# Interface swaps in a minibinder against UPF0231 protein CRM76_17390

The starting design was a 64-residue minibinder that laid two helices against UPF0231 protein CRM76_17390, from Gammaproteobacteria.

Target sequence: MDYEFRHDIGGQVVAVFSMGHEAVGHWLNEEVKGDLTLVTEIEQAAAELKGSERQWQRVGHEYTLWLDSEEVMVRANQLALEGDELDEGMRYYDEESLALCGLEDFLQVLSRYRSFILRR

Starting binder sequence: SLEEEKEKEREKIMKEYNEKKAILYKEAKELYKETGDEVGAMKIYAIALSGLRDLRNAQLKKVN

Predicted structure:
């Protein structure tokens, strides 16, 4: 999983992730938006899950973050398995709608994201 | 032309990818209905999609 952080023309932090993990970048850009209080909450939740079978999730406006002691999943809220119909939008968002990665890799992403924001 | 033939092959690769992706998504919905475990079904979909995406990328690389 390769990624970088940069500032756009407006000075906003932008995360860009390699293919297969774009949804992590989108979640950072659309839900977190540099909110380090939220990053801290997630890190604390992850620490409490270590050595257990418990799960934790946070439903955002467009993306849901899910994690357990081993893995993290980011998914677009439009990517629902309820109902009998395939949403037309699924055909356009697949590359950017779902990502699965290891918890340790994700925590490293959060740590580097905090460091980037604090250093400017 | 050669460039037109390459573009047609890319379109074929993407079409086959999208068709197989829709099948994987439908299978994940069916698994969710059978098990009641949405997170588990979504993980299976994510893993299968990752493999399908790797295949697509390998096919596109041969064209380019």

Helix 1 ran along the target loop around Leu81 and reached the acidic pair Asp94 and Glu95. Helix 2 crossed the target's strands, setting binder Met42 in a largely hydrophobic patch and binder Ala46 against target Leu98 and Leu100. Every structure and effect described here came from computational prediction rather than measurement. Each variant was built on, and compared with, the best design so far, called the working design.

## The central patch and its rim

Met42→Asp, with Lys21→His and Arg56→Trp, was predicted to weaken binding greatly. Binder Met42 had lain against target Met73, Arg75, Leu79, Leu81 and Leu98, while Lys21 and Arg56 had formed salt bridges to target Asp94 and Glu95, respectively. The variant could not be placed reliably on the target. Burying a carboxylate was plausibly costly, but so was removing two positive partners for the target's acids.

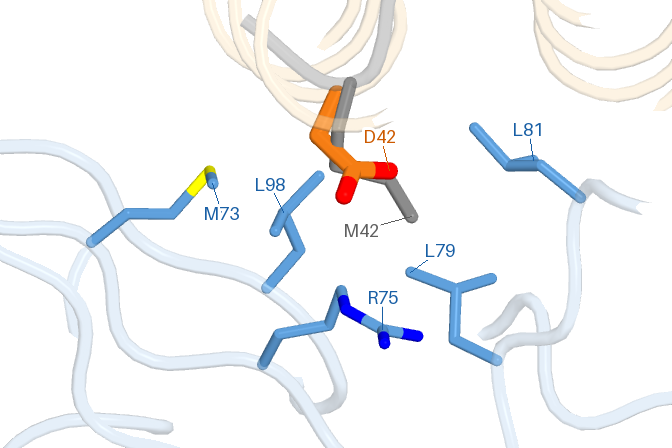
Met42→Asp is shown among target Met73, Arg75, Leu79, Leu81 and Leu98, with the old side chain gray, the new one orange and target residues blue. In every panel, a dashed line is a polar contact in that particular model; the description keeps to bonds found in a majority of the models.

Once Ala28→Tyr and Tyr45→Phe were made, the modelled interaction was undermined. Binder Ala28 had touched target Leu81, and Tyr45 had met target Leu79 and Leu98 while hydrogen-bonding to Asp94. Again no dependable arrangement emerged, so crowding at position 28 and loss of the hydroxyl both remained possible causes.

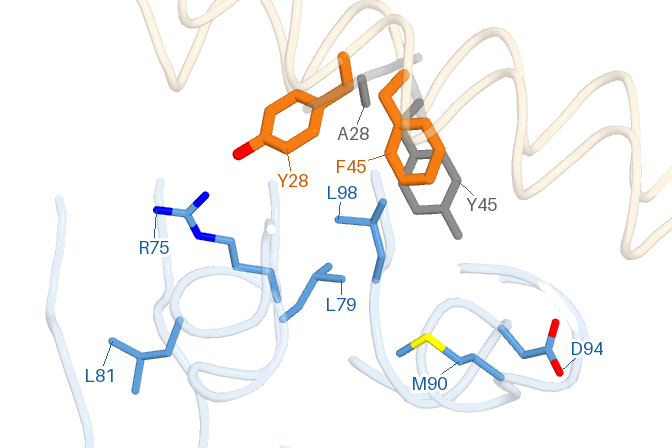
Ala28→Tyr and Tyr45→Phe are shown with target Leu79, Leu81, Asp94 and Leu98.

Tyr32→Leu, Lys43→Leu and Tyr45→Val probably left binding about as tight, according to the prediction. The new side chains kept some packing but gave up hydrogen bonds to target Glu82 and Asp94 and salt bridges to target Asp68 and Glu71. New hydrogen bonds from binder Arg53 to the backbone of target Gly20 and Leu98 may have compensated. The swaps were not kept.

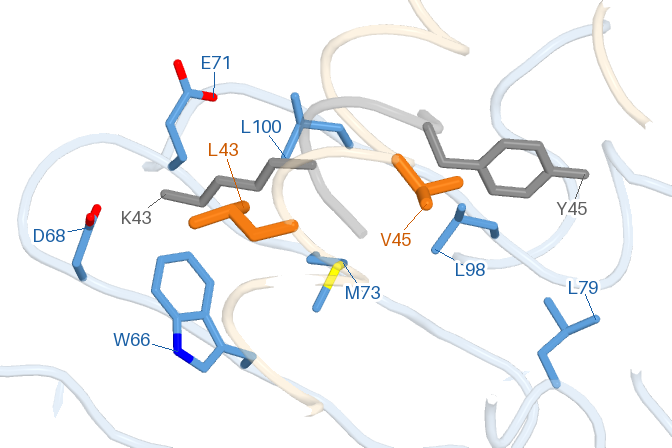
Lys43→Leu and Tyr45→Val appear with target Trp66, Asp68, Glu71, Leu79 and Leu98.

With Lys43→Leu and Leu49→Met included, the binder was expected to track the working design closely. Binder Leu43 stayed on target Trp66 and exchanged the salt bridges for contact with target Met73, apparently an even trade. Binder Leu49 had only grazed target Asp94, and methionine found no lasting partner. The starting sequence remained the working design.

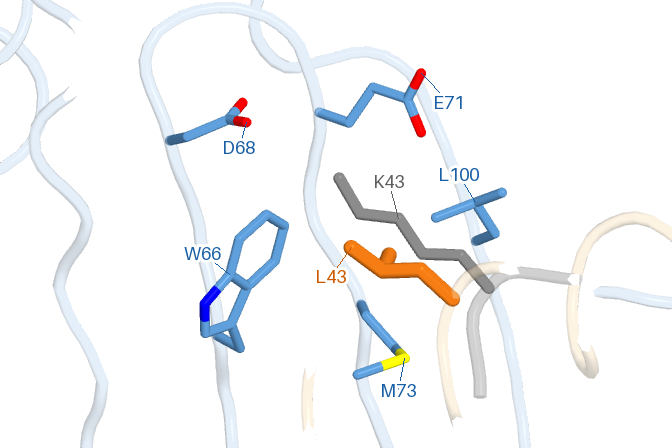
Lys43→Leu is drawn beside target Trp66, Asp68, Glu71 and Met73.

Tyr25→Arg and Met42→Trp were predicted to strengthen binding. Binder Trp42 kept all of methionine's partners and also reached target Ala80. Position 25 left its contacts on the target's Leu81 loop for a salt bridge with Asp94, and binder Lys21 replaced Arg56 in pairing with target Glu95. Fuller coverage of the patch or better charge matching could have been responsible. Both swaps were carried forward.

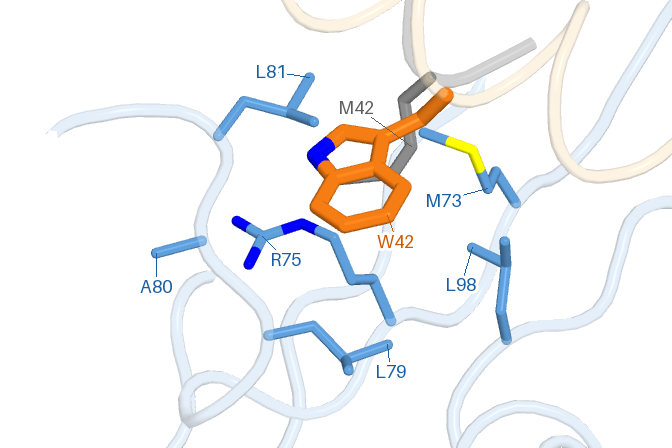
Met42→Trp is shown with target Met73, Arg75, Leu79, Ala80, Leu81 and Leu98.

Once Trp42→Tyr and Ile47→Trp were introduced, the computed interaction weakened. Binder Tyr42 hydrogen-bonded to target Arg75 and the backbone of Leu79 and Leu81, but no longer reached Ala80. Binder Trp47 lost isoleucine's contact with target Leu100. The added hydrogen bonds seemingly did not repay the lost packing.

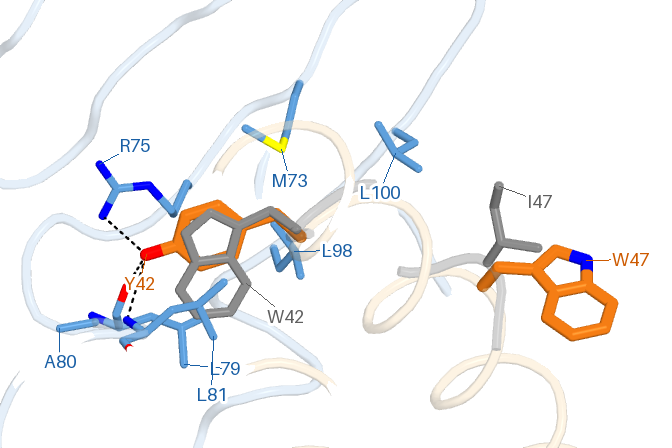
Trp42→Tyr and Ile47→Trp appear with target Arg75, Leu79, Ala80, Leu81 and Leu100.

## The Met19 edge and the strand surface of the target

Met14→Glu and Arg56→Leu left the binder with tighter predicted binding. Position 14 had no persistent target contact before or after, and binder Arg56 had only brushed target Met19 and Glu95, which leucine did not engage. Binder Tyr32 also lost its hydrogen bond to target Glu82, so the contacts did not explain the gain. Both swaps entered the working design.

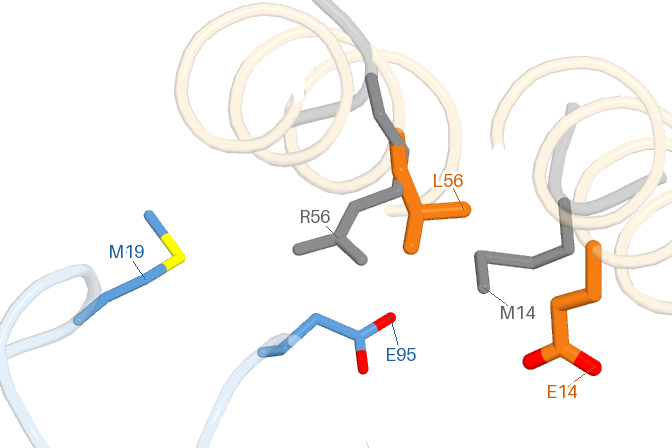
Arg56→Leu and Met14→Glu are shown with target Met19 and Glu95.

Carrying Arg53→Met and Asp54→Phe, the binder was expected to fall far short of the working design. Binder Arg53 had rested on target Met19 and Glu95 and paired with Glu22, whereas Asp54 had scarcely reached the target. The binder now sat differently, with Met53 on target Trp66 and Met73 and Phe54 on target Ala80. Replacing a charged anchor with new hydrophobic surface may have encouraged the move.

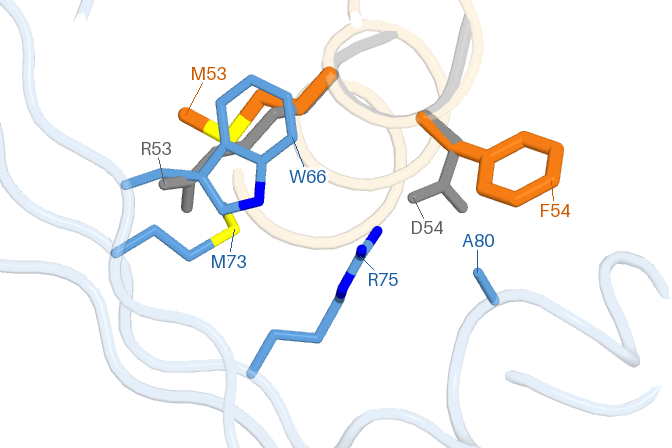
Arg53→Met and Asp54→Phe appear near target Trp66, Met73, Arg75 and Ala80, with the old binder laid onto the new pose.

Trp42→Met and Ala46→Leu sharply weakened predicted binding. Binder Met42 gave up target Ala80, while Leu46 spread from target Leu98 onto Ala99 and Leu100. Its neighbours Tyr45 and Ile47 lost their contacts with target Leu98 and Leu100, suggesting that bulk at position 46 propped the helix away, although the reversion may also have contributed.

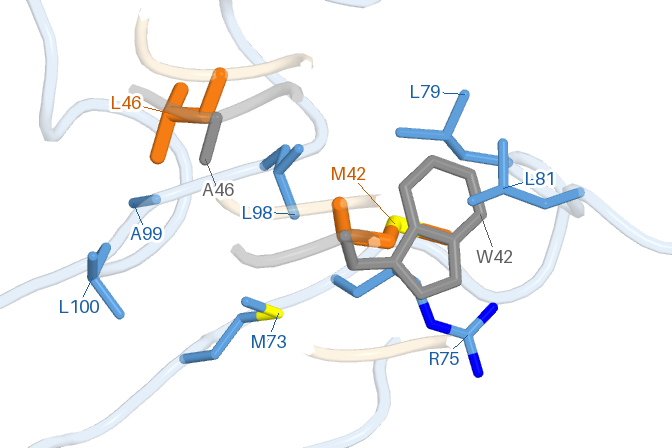
Trp42→Met and Ala46→Leu are drawn with target Met73, Leu81, Leu98, Ala99 and Leu100.

## The Arg91 loop and the Trp66 flank of the target

Once Asn18→Met, Tyr32→Leu and Gly40→Ala were made, the modelled interaction was strengthened. Binder Met18 lay against target Arg91 and Tyr92, where asparagine had made no stable contact. Binder Leu32 only skimmed target Leu81, and position 40 stayed out of contact. Elsewhere, binder Glu14 paired with target Arg91, Tyr17 met target Tyr92, and Arg25 bonded to the backbone of target Leu81. This wider footprint for helix 1 was a likely cause, though no swap was isolated. All three were retained.

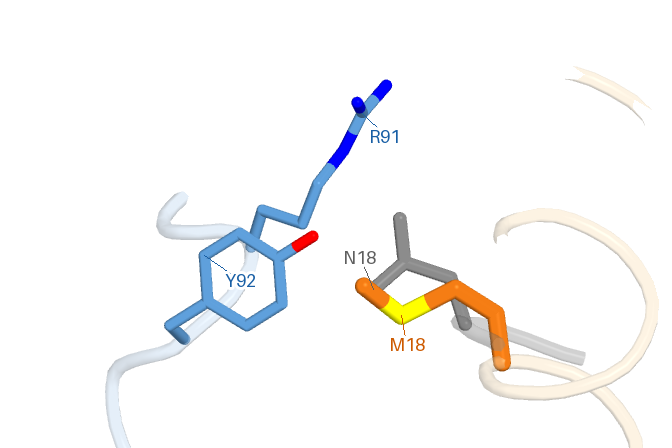
Asn18→Met is shown beside target Arg91 and Tyr92.

Trp42→Leu and Lys43→Arg probably left the binder holding on about as tightly in the model. Binder Leu42 covered the patch except for target Leu79 and Ala80. Binder Arg43 kept the bridge to target Glu71 and touched Leu100, but left Trp66 and Asp68. A restored bridge from binder Glu38 to target Arg75 may have offset these losses. Neither swap was adopted.

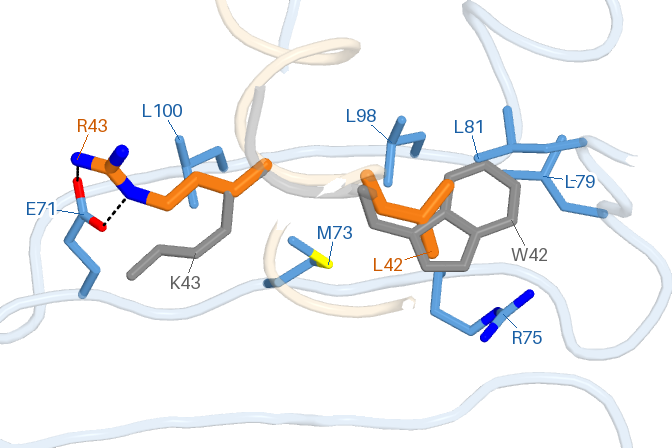
Trp42→Leu and Lys43→Arg appear with target Glu71, Met73, Arg75, Leu98 and Leu100.

With Met18→Gln, Val39→Tyr and Leu49→Tyr included, the binder was expected to underperform the working design by a wide margin. The new tyrosines at 39 and 49 added hydrogen bonds to target Asp68 and Glu95, respectively. However, binder Gln18 lost target Tyr92, and binder Lys43 came off target Trp66. Hydrogen bonds at a surface compete with water, and these may have been worth less than the packing that was lost.

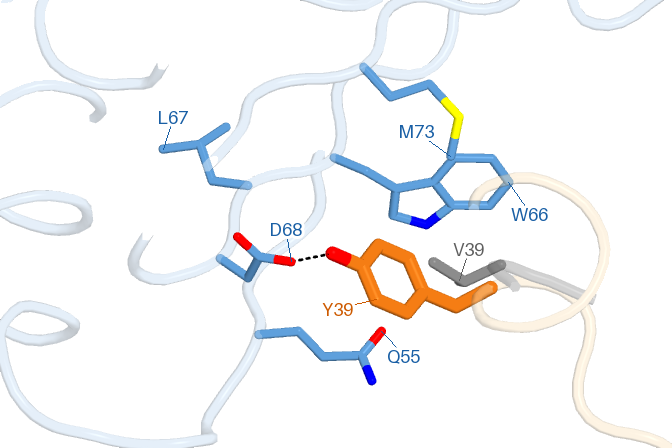
Val39→Tyr is drawn with target Gln55, Trp66, Asp68 and Met73.

## Around target Leu98 and Asp94

Trp42→Gln and Arg53→Gln were computed to weaken binding severely. Binder Gln42 hydrogen-bonded to target Arg75 but lost Leu79, Ala80 and Leu98. Binder Gln53 kept only target Glu95, losing Met19 and the bridge to Glu22. Hydrophobic cover and a charge pair disappeared together, so their costs could not be separated.

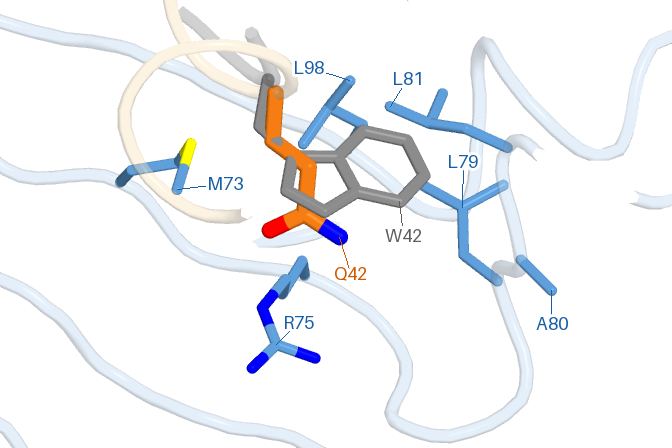
Trp42→Gln is shown among target Met73, Arg75, Leu79, Ala80, Leu81 and Leu98.

Once Lys43→Leu and Ala46→Leu were made, the predicted interaction was badly undermined. Binder Leu43 again traded its salt bridges for target Met73. Binder Leu46 touched more of the strand surface, yet farther along the helix Leu49 lost target Asp94, and Arg53 and Asn57 lost target Met19. Because Leu43 had been tolerated in earlier backgrounds, bulk at position 46 was the likelier cause.

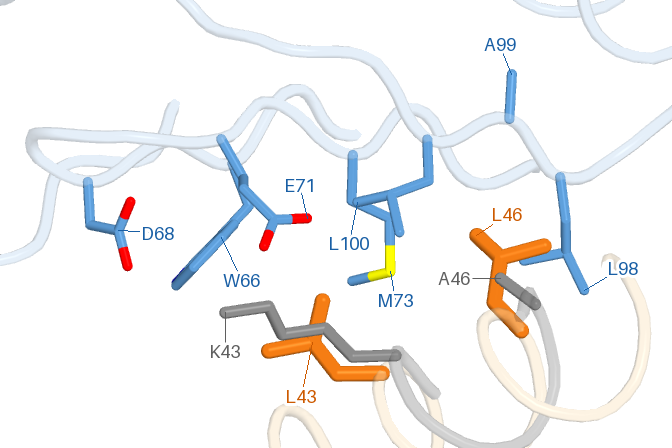
Lys43→Leu and Ala46→Leu appear with target Trp66, Met73, Leu98, Ala99 and Leu100.

Ala28→Gly and Ala46→Pro left the binder gripping far less tightly in the prediction. Binder Gly28 hardly reached target Leu81, while Pro46 touched target Leu98 and Leu100. Binder Tyr17 and Met18 both lost target Tyr92. Glycine and proline each tend to destabilize helices, which could account for losses so far from the swaps.

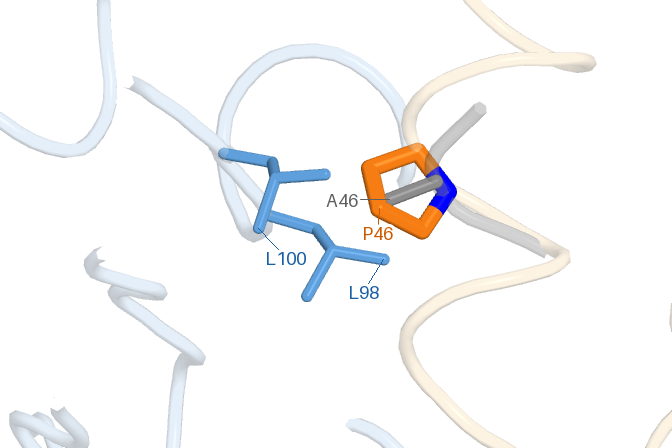
Ala46→Pro is drawn beside target Leu98 and Leu100.

As long as it carried Trp42→Leu and Tyr45→Arg, the binder was expected to trail far behind the working design. Binder Leu42 kept only target Met73, Arg75 and Leu98. Binder Arg45 touched target Leu98 but, despite its charge, did not engage Asp94, and binder Arg25 lost backbone bonds to target Ala80 and Leu81. The earlier tolerance of Leu42 pointed toward Arg45 or the combination.

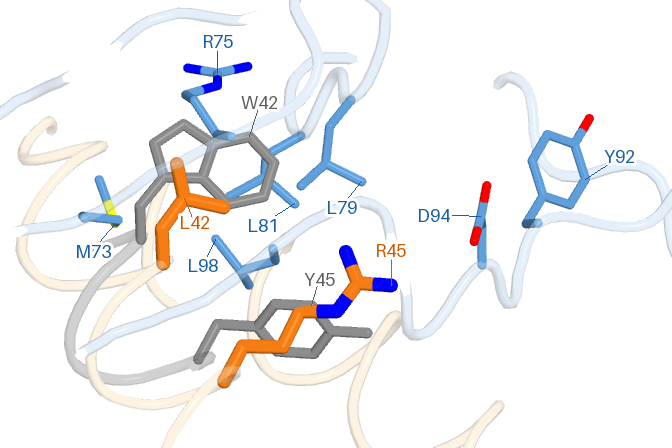
Trp42→Leu and Tyr45→Arg are shown with target Met73, Arg75, Leu81, Asp94 and Leu98.

Arg25→Met and Tyr45→Phe greatly weakened modelled binding. Binder Arg25 had bonded to the backbone of target Ala80, Leu81 and Gly83 and paired with Glu85 and Asp94, whereas methionine merely rested on target Leu81 and Tyr93. Binder Phe45 touched target Tyr93 and Leu98 but could not hydrogen-bond to Asp94. Nonpolar contact appeared to be a poor substitute for this polar network.

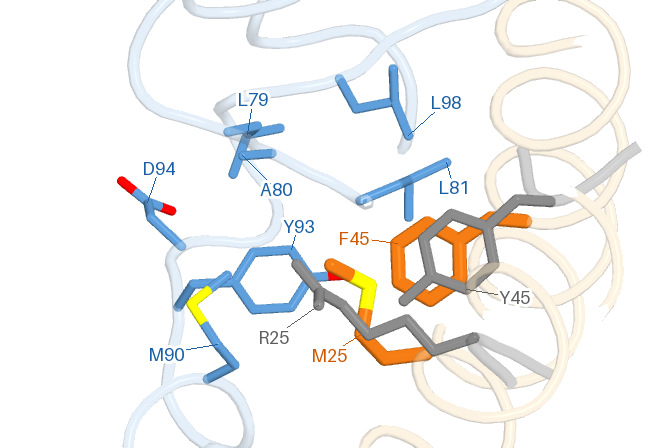
Arg25→Met and Tyr45→Phe appear with target Ala80, Leu81, Tyr93, Asp94 and Leu98.

## The interface as a whole

The best design combined Met14→Glu, Asn18→Met, Tyr25→Arg, Tyr32→Leu, Gly40→Ala, Met42→Trp and Arg56→Leu. It was predicted to bind far better than the start, through a confidently modelled interface.

Final binder sequence: SLEEEKEKEREKIEKEYMEKKAILRKEAKELLKETGDEVAAWKIYAIALSGLRDLLNAQLKKVN

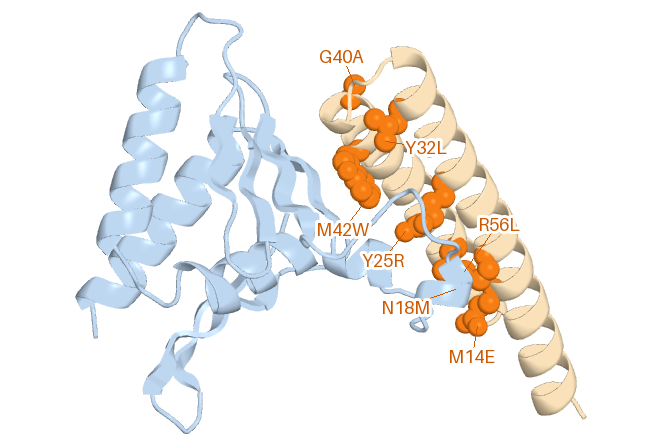
The final complex is shown with the target pale blue, the binder pale orange and the side chains that differ from the start as orange spheres.

At the centre, the predictions favored a large hydrophobic side chain at binder position 42, covering target Met73, Leu81 and Leu98. Tryptophan served, and leucine kept pace when paired with Arg43. Small, helix-friendly alanines suited binder positions 28 and 46, while Met18 extended the packing to target Arg91 and Tyr92.

Around this core, the predictions favored partners for the target's acids and exposed backbone: binder Arg25 for the target's Leu81 loop and Asp94, and binder Arg53 for target Glu22. Binder Tyr45 offered both packing and a hydrogen bond, although valine was tolerated in an early combination. Position 43 was more permissive, accepting lysine, arginine or, in some settings, leucine.

The features to avoid, each inferred from combined swaps, were polar residues at binder position 42, bulk or proline at 46, glycine or a large ring at 28, loss of the arginines at 25 and 53, and extra hydrogen bonds gained at the expense of existing packing.